Student: This site on a ferredoxin from Gammaproteobacteria mixes arginines with small hydrophobic patches and exposed loop backbone. How can a minibinder satisfy charged, greasy and polar groups so close together?

The target sequence is: MTNVIASSEDWVFLCKADEVAVGEIGTAKHPGGMDLAIFNVDGEFYVAVDRCTHGAASFYDEGELNGHILECAWHNGTFDVRSGAALTMPCRVPLRSFETQVIDGDIYINPRAKRFQKPD

The 88-residue starting design is: QKKADKVELLYSDEDYLMIDVKKGDQKFNLQIEAENLKPNATVSDVTYTPFEVGDEVTVTFTLNGKEKTVKAKALDPGVLYAEKANLN

Modelled complex:
Amino acid sequence: MTNVIASSEDWVFLCKADEVAVGEIGTAKHPGGMDLAIFNVDGEFYVAVDRCTHGAASFYDEGELNGHILECAWHNGTFDVRSGAALTMPCRVPLRSFETQVIDGDIYINPRAKRFQKPD
Amino acid sequence: QKKADKVELLYSDEDYLMIDVKKGDQKFNLQIEAENLKPNATVSDVTYTPFEVGDEVTVTFTLNGKEKTVKAKALDPGVLYAEKANLN
Repeated sequence: MTNVIASSEDWVFLCKADEVAVGEIGTAKHPGGMDLAIFNVDGEFYVAVDRCTHGAASFYDEGELNGHILECAWHNGTFDVRSGAALTMPCRVPLRSFETQVIDGDIYINPRAKRFQKPD
Repeated sequence: QKKADKVELLYSDEDYLMIDVKKGDQKFNLQIEAENLKPNATVSDVTYTPFEVGDEVTVTFTLNGKEKTVKAKALDPGVLYAEKANLN
């Protein structure tokens, strides 16, 4: 009887990768029930909290993704979704991002957010 | 001190809270980095000192039924940010 696929891993299933097309923003629930945004950048998937760290606008509902550049709807600041970095004002606080893996077409995250390392 | 008219927890996990706060025409997003927060956090009863951009702001709120206080920096009129808060 096998009841464990991968021991000691905290990874959580979010959704199937093919539900989020290249250049689109998807959504899924964090284990605590809170909304996450999923960014498909040329087949690479990045995941962050769905709410803009400036004005709290929903990225899934109102954000715009162009390549790896995410624009917040209300105040038009931008982020790099790969690192979480805030790129243009008024955005200053990085995205709260999660390590992500795609395994057999399924997107998983580490539910503990990545620690953002300031450039300087 | 001002007392919020409306408080909404927009996101939480074991190390972070994102809270929208409204008082009359004032709206701001309070973001708190902490550690070992319980799942399914609840937040209510937010009070805060009046502030201008750049100020340190004392914010008191009820977290999971217990009163907590953090010091946050007003990064702009709509964003308060507190890092390394002790909420346990």

Tutor: Every structure and binding outcome here is computed, not measured. At the start, the binder's Asp13, Glu14 and Asp15 pair with target arginines, while side chains from its strands rest against the hydrophobic patches and the target loop around Thr53.

Student: What does Leu10Phe + Glu14Val + Leu75Ile do to the binder? Leu10 lies against target Arg51, Glu14 pairs with target Arg112, and the backbone of Leu75 hydrogen-bonds to target Arg92.

Tutor: Predicted affinity falls sharply from the start. The variant has no reliable placement on the target, so its contacts cannot be read. Losing a salt bridge may contribute, but the edits cannot be separated.

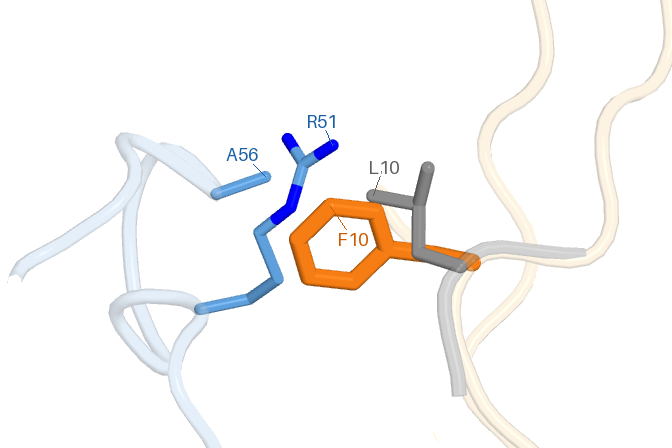
Leu10Phe is overlaid on the earlier design's pose, with the old side chain gray, the new one orange, and target Arg51 and Ala56 blue. Here and below, any dashes link polar atoms that lie close in one sampled model; only those that persist from model to model count as bonds in the text.

Student: And Asp15Asn, where the aspartate forms a salt bridge with target Arg112?

Tutor: It scores below the starting design. Asn15 only grazes target Arg96. Since the amide is about the same size as the acid, the missing charge is the likely cause.

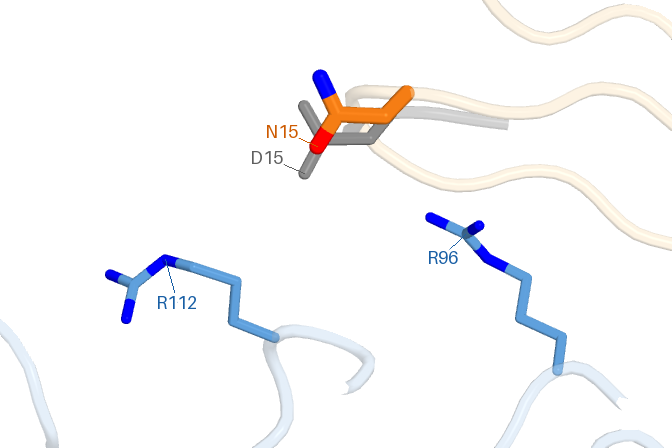
Asp15Asn is shown with target Arg96 and Arg112.

Student: Take Gln31His + Leu75Glu + Tyr81Met. Gln31 touches target Thr53 and hydrogen-bonds to its backbone, Leu75 bonds to target Arg92, and Tyr81 rests on target Val93.

Tutor: Predicted binding is reduced. The binder shifts, with His31 bonding to the backbone of target Thr53 and His54 and Glu75 pairing with target Arg92. Met81 makes only faint contacts, and binder Leu10 leaves target Arg51. The lost packing may outweigh the new polar bonds.

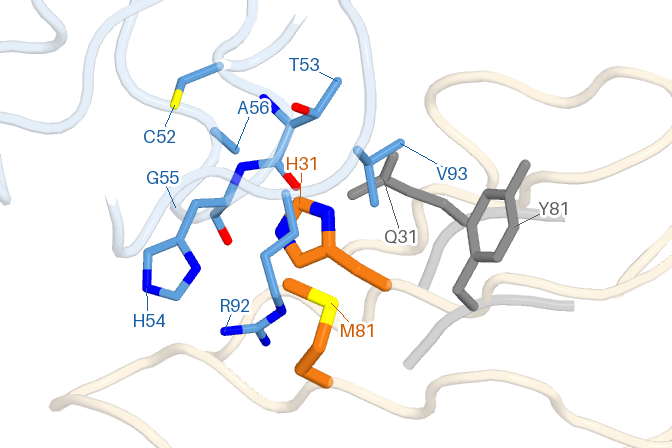
Gln31His and Tyr81Met appear with target Thr53, His54, Arg92 and Val93.

Student: Binder Asn29 just brushes target Thr53, His54 and Ala56. How does Asn29Gln fare?

Tutor: The modelled interface deteriorates. Gln29 hydrogen-bonds to the backbone of target Cys52 and Gly55 and leans on target Thr53, while binder Gln31 loses its packing there. The glutamines may compete for room, but with other contacts gained too, the result is not clearly explained.

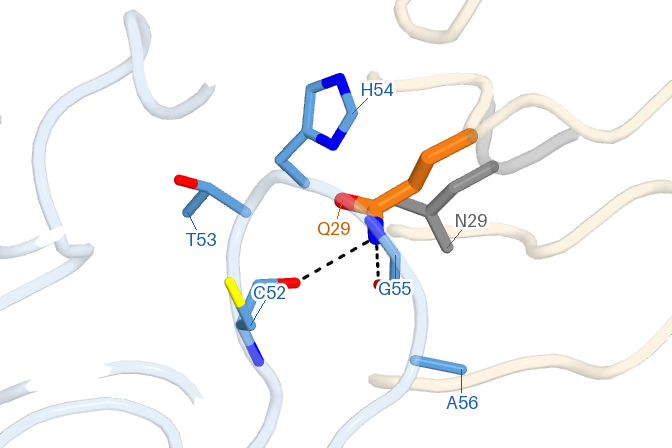
Asn29Gln is drawn beside the target loop from Cys52 to Ala56.

Student: What about Gln31Asp, replacing the glutamine that bonds to the backbone of target Thr53?

Tutor: That is predicted to destabilize the complex severely. The binder adopts a different pose, with Asp31 paired to target Arg96. Aspartate is shorter and its side chain cannot donate a hydrogen bond, so it probably cannot hold the loop as glutamine does.

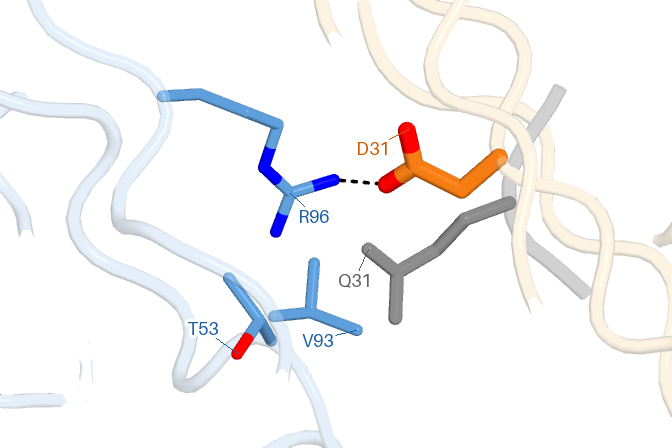
Gln31Asp is shown with target Thr53, Val93 and Arg96.

Student: Next is Asn29Met + Glu33Tyr + Gly78Ile. Asn29 skims the target's Thr53 loop, Glu33 has no lasting contact, and Gly78 hardly reaches target His54.

Tutor: Predicted affinity rises, and this becomes the best design so far. Met29 settles on target Thr53 and Ala56, Tyr33 on target Arg96, and Ile78 on target His54. Binder Gln31 and Leu75 also gain packing on target Val93 and Arg92, respectively. Filling loose spots with largely nonpolar side chains probably helps, though no single edit can take the credit.

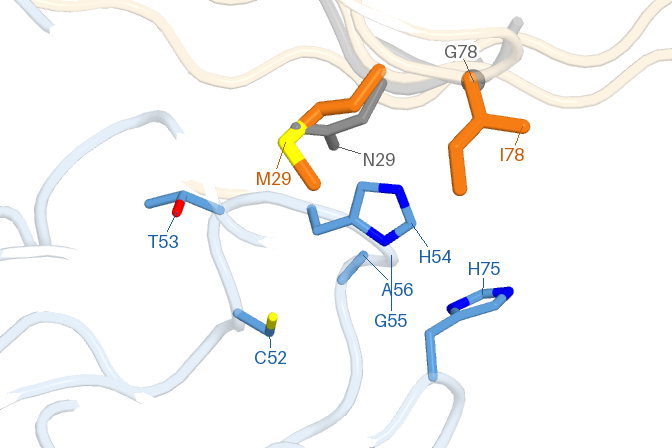
Asn29Met and Gly78Ile appear with target Thr53, His54, Ala56 and His75.

Student: With those edits carried forward, what does Tyr11Met + Tyr16Trp do? Tyr11 covers target Met34 and Val49, and Tyr16 lies along target Arg96.

Tutor: It scores far below the best design so far, and no dependable pose emerges. The shape of either tyrosine may matter, but this pair of edits cannot show which.

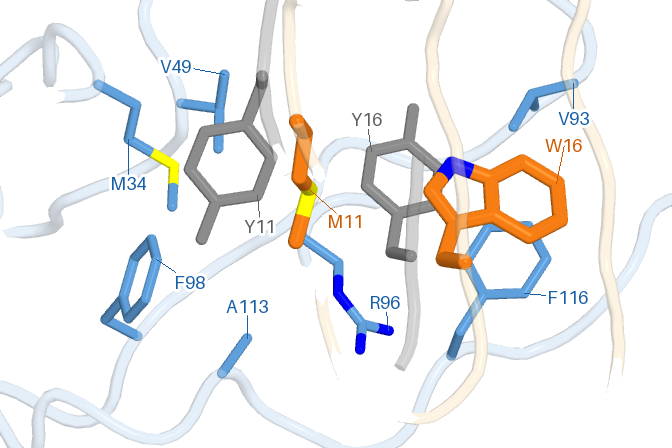
Tyr11Met and Tyr16Trp are drawn with target Met34, Val49, Arg96 and Phe98.

Student: And Tyr16Arg alone, replacing that ring on target Arg96?

Tutor: Predicted binding is greatly reduced, again without a trustworthy pose. An aromatic ring can lie flat against arginine, whereas a second arginine brings a like charge, so lost packing and repulsion are both plausible.

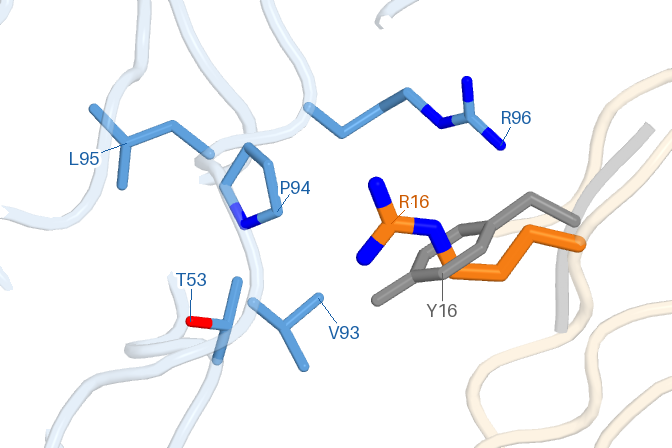
Tyr16Arg is shown with target Thr53, Val93 and Arg96.

Student: How about Met18Trp + Gln31Phe? Met18 touches target Arg51 and Thr53, while Gln31 bonds to the backbone of target Thr53 and touches target Val93.

Tutor: The modelled interface deteriorates badly. Trp18 spreads over target Val49, Arg51, Cys52 and Thr53, and Phe31 keeps the packing but lacks the hydrogen bond. Binder Leu10 and Tyr81 lose their hold on target Arg51 and Val93. The bulky rings may displace neighbours while leaving a backbone group unsatisfied.

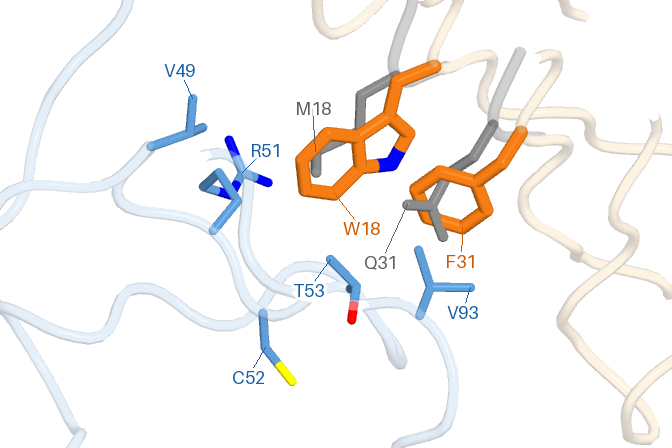
Met18Trp and Gln31Phe appear with target Val49, Arg51, Thr53 and Val93.

Student: Consider Leu75Gln + Tyr81Trp. Leu75 both bonds to and lies against target Arg92, and Tyr81 meets target Val93 and Pro119.

Tutor: Predicted affinity falls. Trp81 additionally reaches target Phe116 and Lys118, but Gln75 keeps only a glancing contact with target Arg92, and binder Gln31 loses its packing on target Thr53. The wider ring apparently does not make up for those losses.

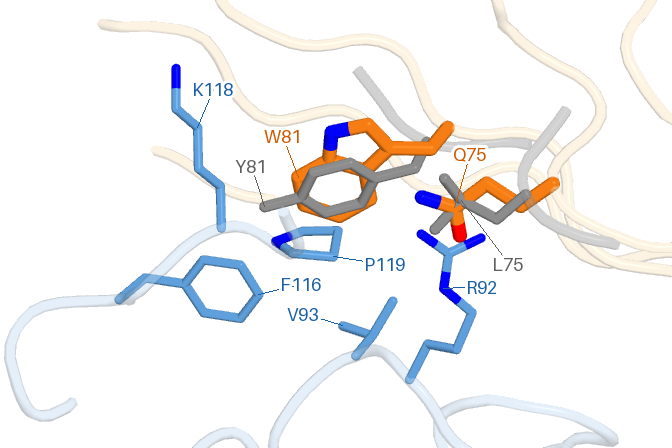
Tyr81Trp and Leu75Gln are shown with target Arg92, Val93, Phe116, Lys118 and Pro119.

Student: What of Tyr11Glu + Glu14Tyr + Glu83Trp? Tyr11 sits on target Met34 and Val49, Glu14 now only grazes target Arg112, and Glu83 pairs with target Lys118.

Tutor: Together they are predicted to destabilize the complex strongly. Glu11 pairs with target Arg51 but leaves target Val49, Tyr14 finds no stable partner, and Trp83 trades the salt bridge for packing on target Phe116 and Lys118. Putting a charge on the hydrophobic patch is one likely cost.

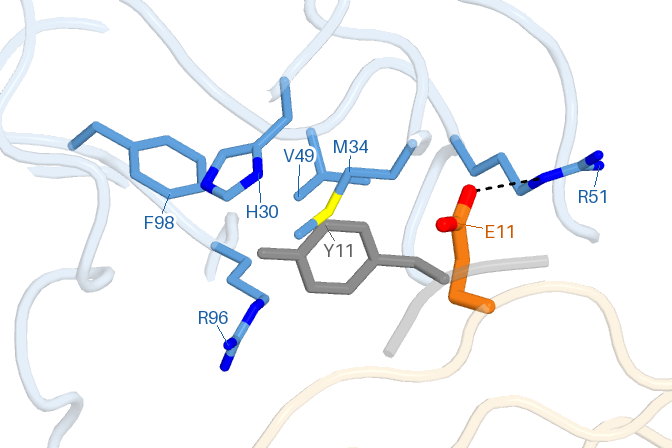
Tyr11Glu is drawn with target Met34, Val49, Arg51 and Phe98.

Student: And Tyr11Phe + Ser12Trp? Tyr11 occupies that same patch, and Ser12 scarcely meets target Met34.

Tutor: Predicted binding is essentially unchanged, so the edits are not kept. Phe11 nestles among target His30, Met34, Val49 and Phe98, and Trp12 rests on target Met34. This suggests that the ring at binder position 11 matters more than its hydroxyl, although the edits could offset each other.

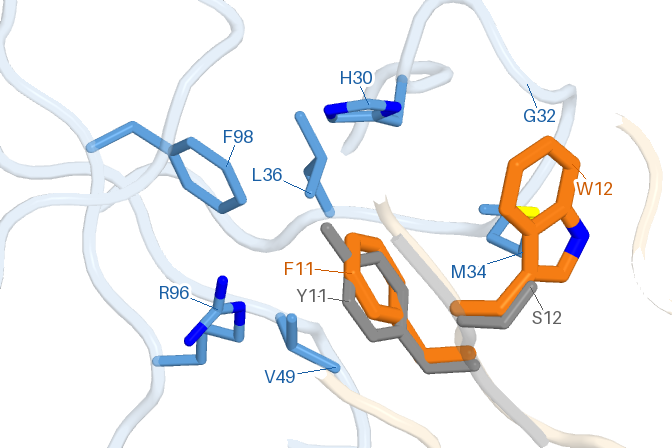
Tyr11Phe and Ser12Trp appear with target His30, Met34, Val49 and Phe98.

Student: What happens with Leu75Val, given the leucine's packing and backbone bond to target Arg92?

Tutor: There is a steep fall in predicted affinity. Val75 keeps the hydrogen bond but loses the packing, though binder Asp76 gains some on target His54. Leucine's longer side chain probably reaches the arginine's hydrocarbon stem where valine cannot.

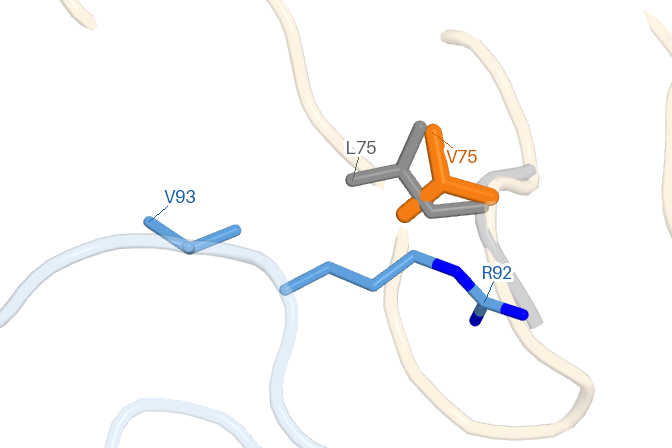
Leu75Val is shown beside target Arg92 and Val93.

Student: In Asp20Arg + Gln26Phe, neither original residue has a steady target contact. How does that variant compare?

Tutor: It scores above the best design so far and takes its place. Arg20 touches target Ala56, though it lies near the like charge of target Arg51, and Phe26 has no lasting contact. Binder Tyr11 gains target Arg96 and Phe98, and binder Met18 gains target Val49, while binder Met29 leaves target Thr53. A subtle reseating may be responsible, as the edited residues' own contacts explain little.

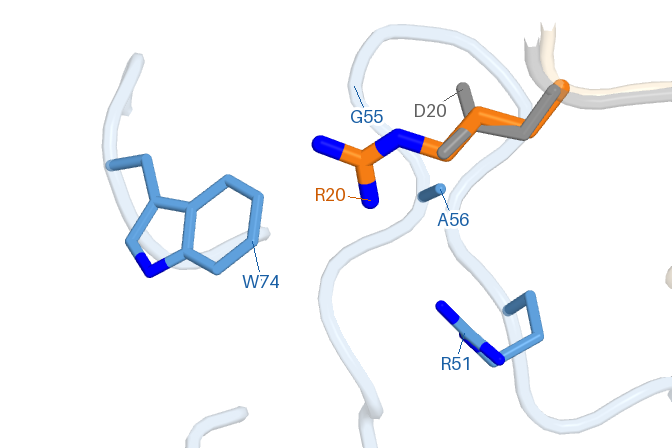
Asp20Arg is drawn with target Arg51, Gly55, Ala56 and Trp74.

Student: From that design, what about Gln31Ala + Tyr81Arg? Both old residues touch target Val93, and Gln31 still bonds to target Thr53.

Tutor: The modelled interface deteriorates markedly. Ala31 hardly reaches target Val93, and Arg81 has no settled partner. Losing the hydrogen bond along with the surrounding packing is the likely reason.

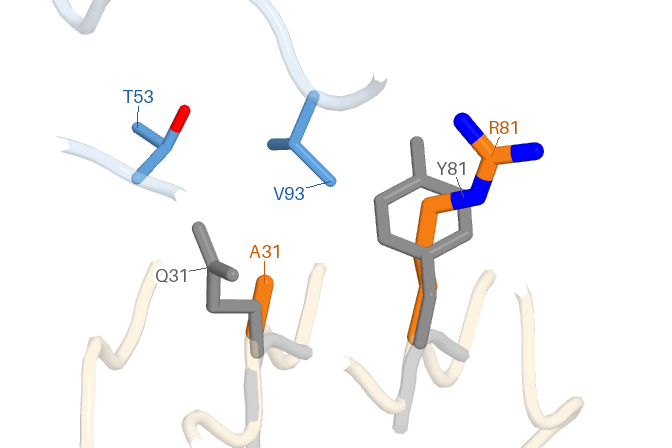
Gln31Ala and Tyr81Arg appear with target Thr53 and Val93.

Student: Then comes Asp15Tyr + Arg20Gln + Leu75Ser. Asp15 now pairs with target Arg96, Arg20 touches target Ala56, and Leu75 holds target Arg92.

Tutor: This variant scores far below the best design so far, and its placement is too uncertain to interpret. The earlier single edits at binder positions 15 and 75 suggest that losing the acid and the leucine could each contribute.

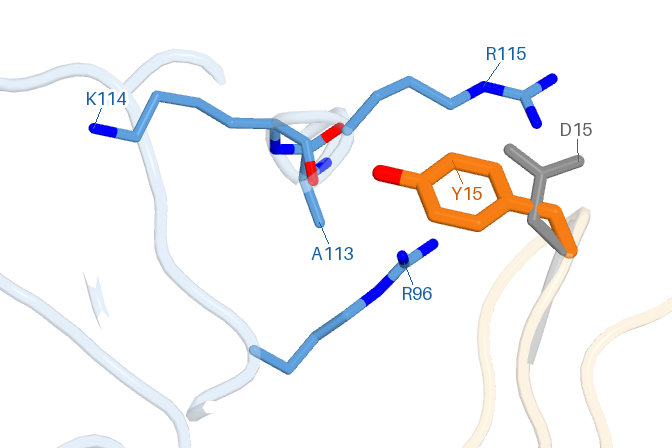
Asp15Tyr is overlaid on the earlier design's pose, with target Arg96, Ala113, Lys114 and Arg115.

Student: How does Leu10Glu + Met29Gln do? Leu10 lies on target Arg51, and Met29 on target Ala56.

Tutor: Predicted binding is much reduced. Glu10 merely brushes target Arg51, forming no salt bridge. Gln29 again bonds to the backbone of target Cys52 and Gly55. Those bonds may not repay the cost of stripping water from polar groups and giving up nonpolar contact.

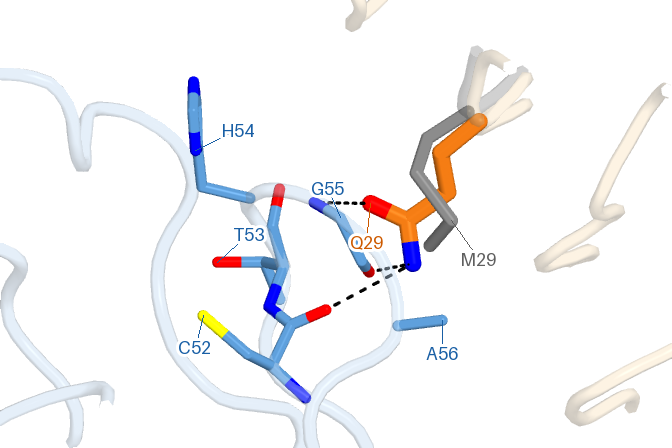
Met29Gln is shown beside the target loop from Cys52 to Ala56.

Student: And Gln31His by itself? The glutamine bonds to the backbone of target Thr53 and rests against target Thr53 and Val93.

Tutor: It is predicted to stabilize the complex, and it is kept. His31 preserves those contacts, while binder Glu83 regains its salt bridge to target Lys118, and binder Met18 and Tyr81 leave target Val49 and Val93. The stiffer ring may make the same bond with less loss of flexibility. The earlier variant containing this edit may have suffered from its companion edits or its different background.

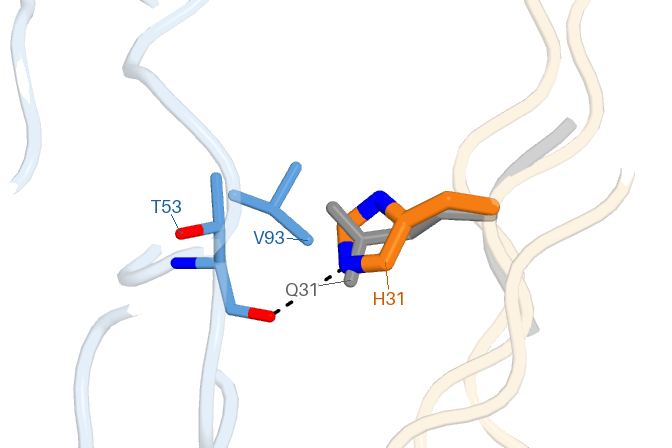
Gln31His is drawn with target Thr53 and Val93.

Student: Which design is best overall?

Tutor: The one carrying Asp20Arg + Gln26Phe + Asn29Met + Gln31His + Glu33Tyr + Gly78Ile. Its predicted affinity is far above that of the start, and its interface is modelled with confidence.

Its sequence is: QKKADKVELLYSDEDYLMIRVKKGDFKFMLHIYAENLKPNATVSDVTYTPFEVGDEVTVTFTLNGKEKTVKAKALDPIVLYAEKANLN

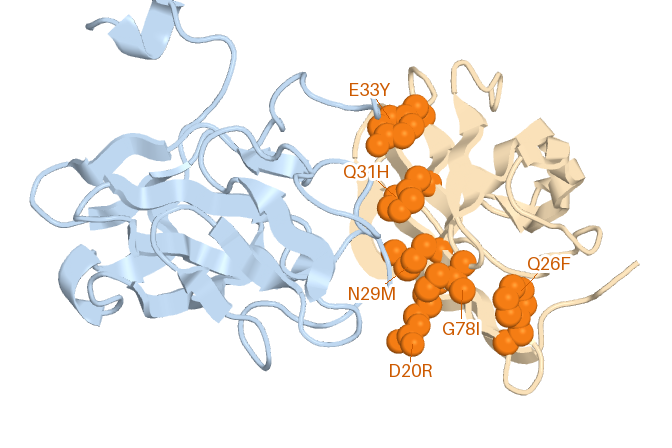
The whole final complex shows the target in pale blue and the binder in pale orange, with side chains that differ from the start as orange spheres.

Student: So what does this target want from a binder?

Tutor: The predictions favor a side chain at binder position 31 that both packs and hydrogen-bonds to the backbone of target Thr53, with histidine ahead of glutamine. Single edits also support Leu75 against target Arg92, Tyr16 against target Arg96, and an acid at position 15, which joins binder Asp13 and Glu14 in facing target arginines. Less directly, combined edits favor an aromatic ring at position 11 over target Met34 and Val49, and nonpolar side chains at positions 29 and 78 beside target Ala56 and His54.

The predictions disfavor shortening Leu75, neutralizing Asp15, placing arginine at position 16 or glutamine at position 29, and removing the hydrogen bond at position 31. Even on this arginine-rich surface, variants that gain a salt bridge by replacing a well-packed side chain with an acid have lower predicted affinity.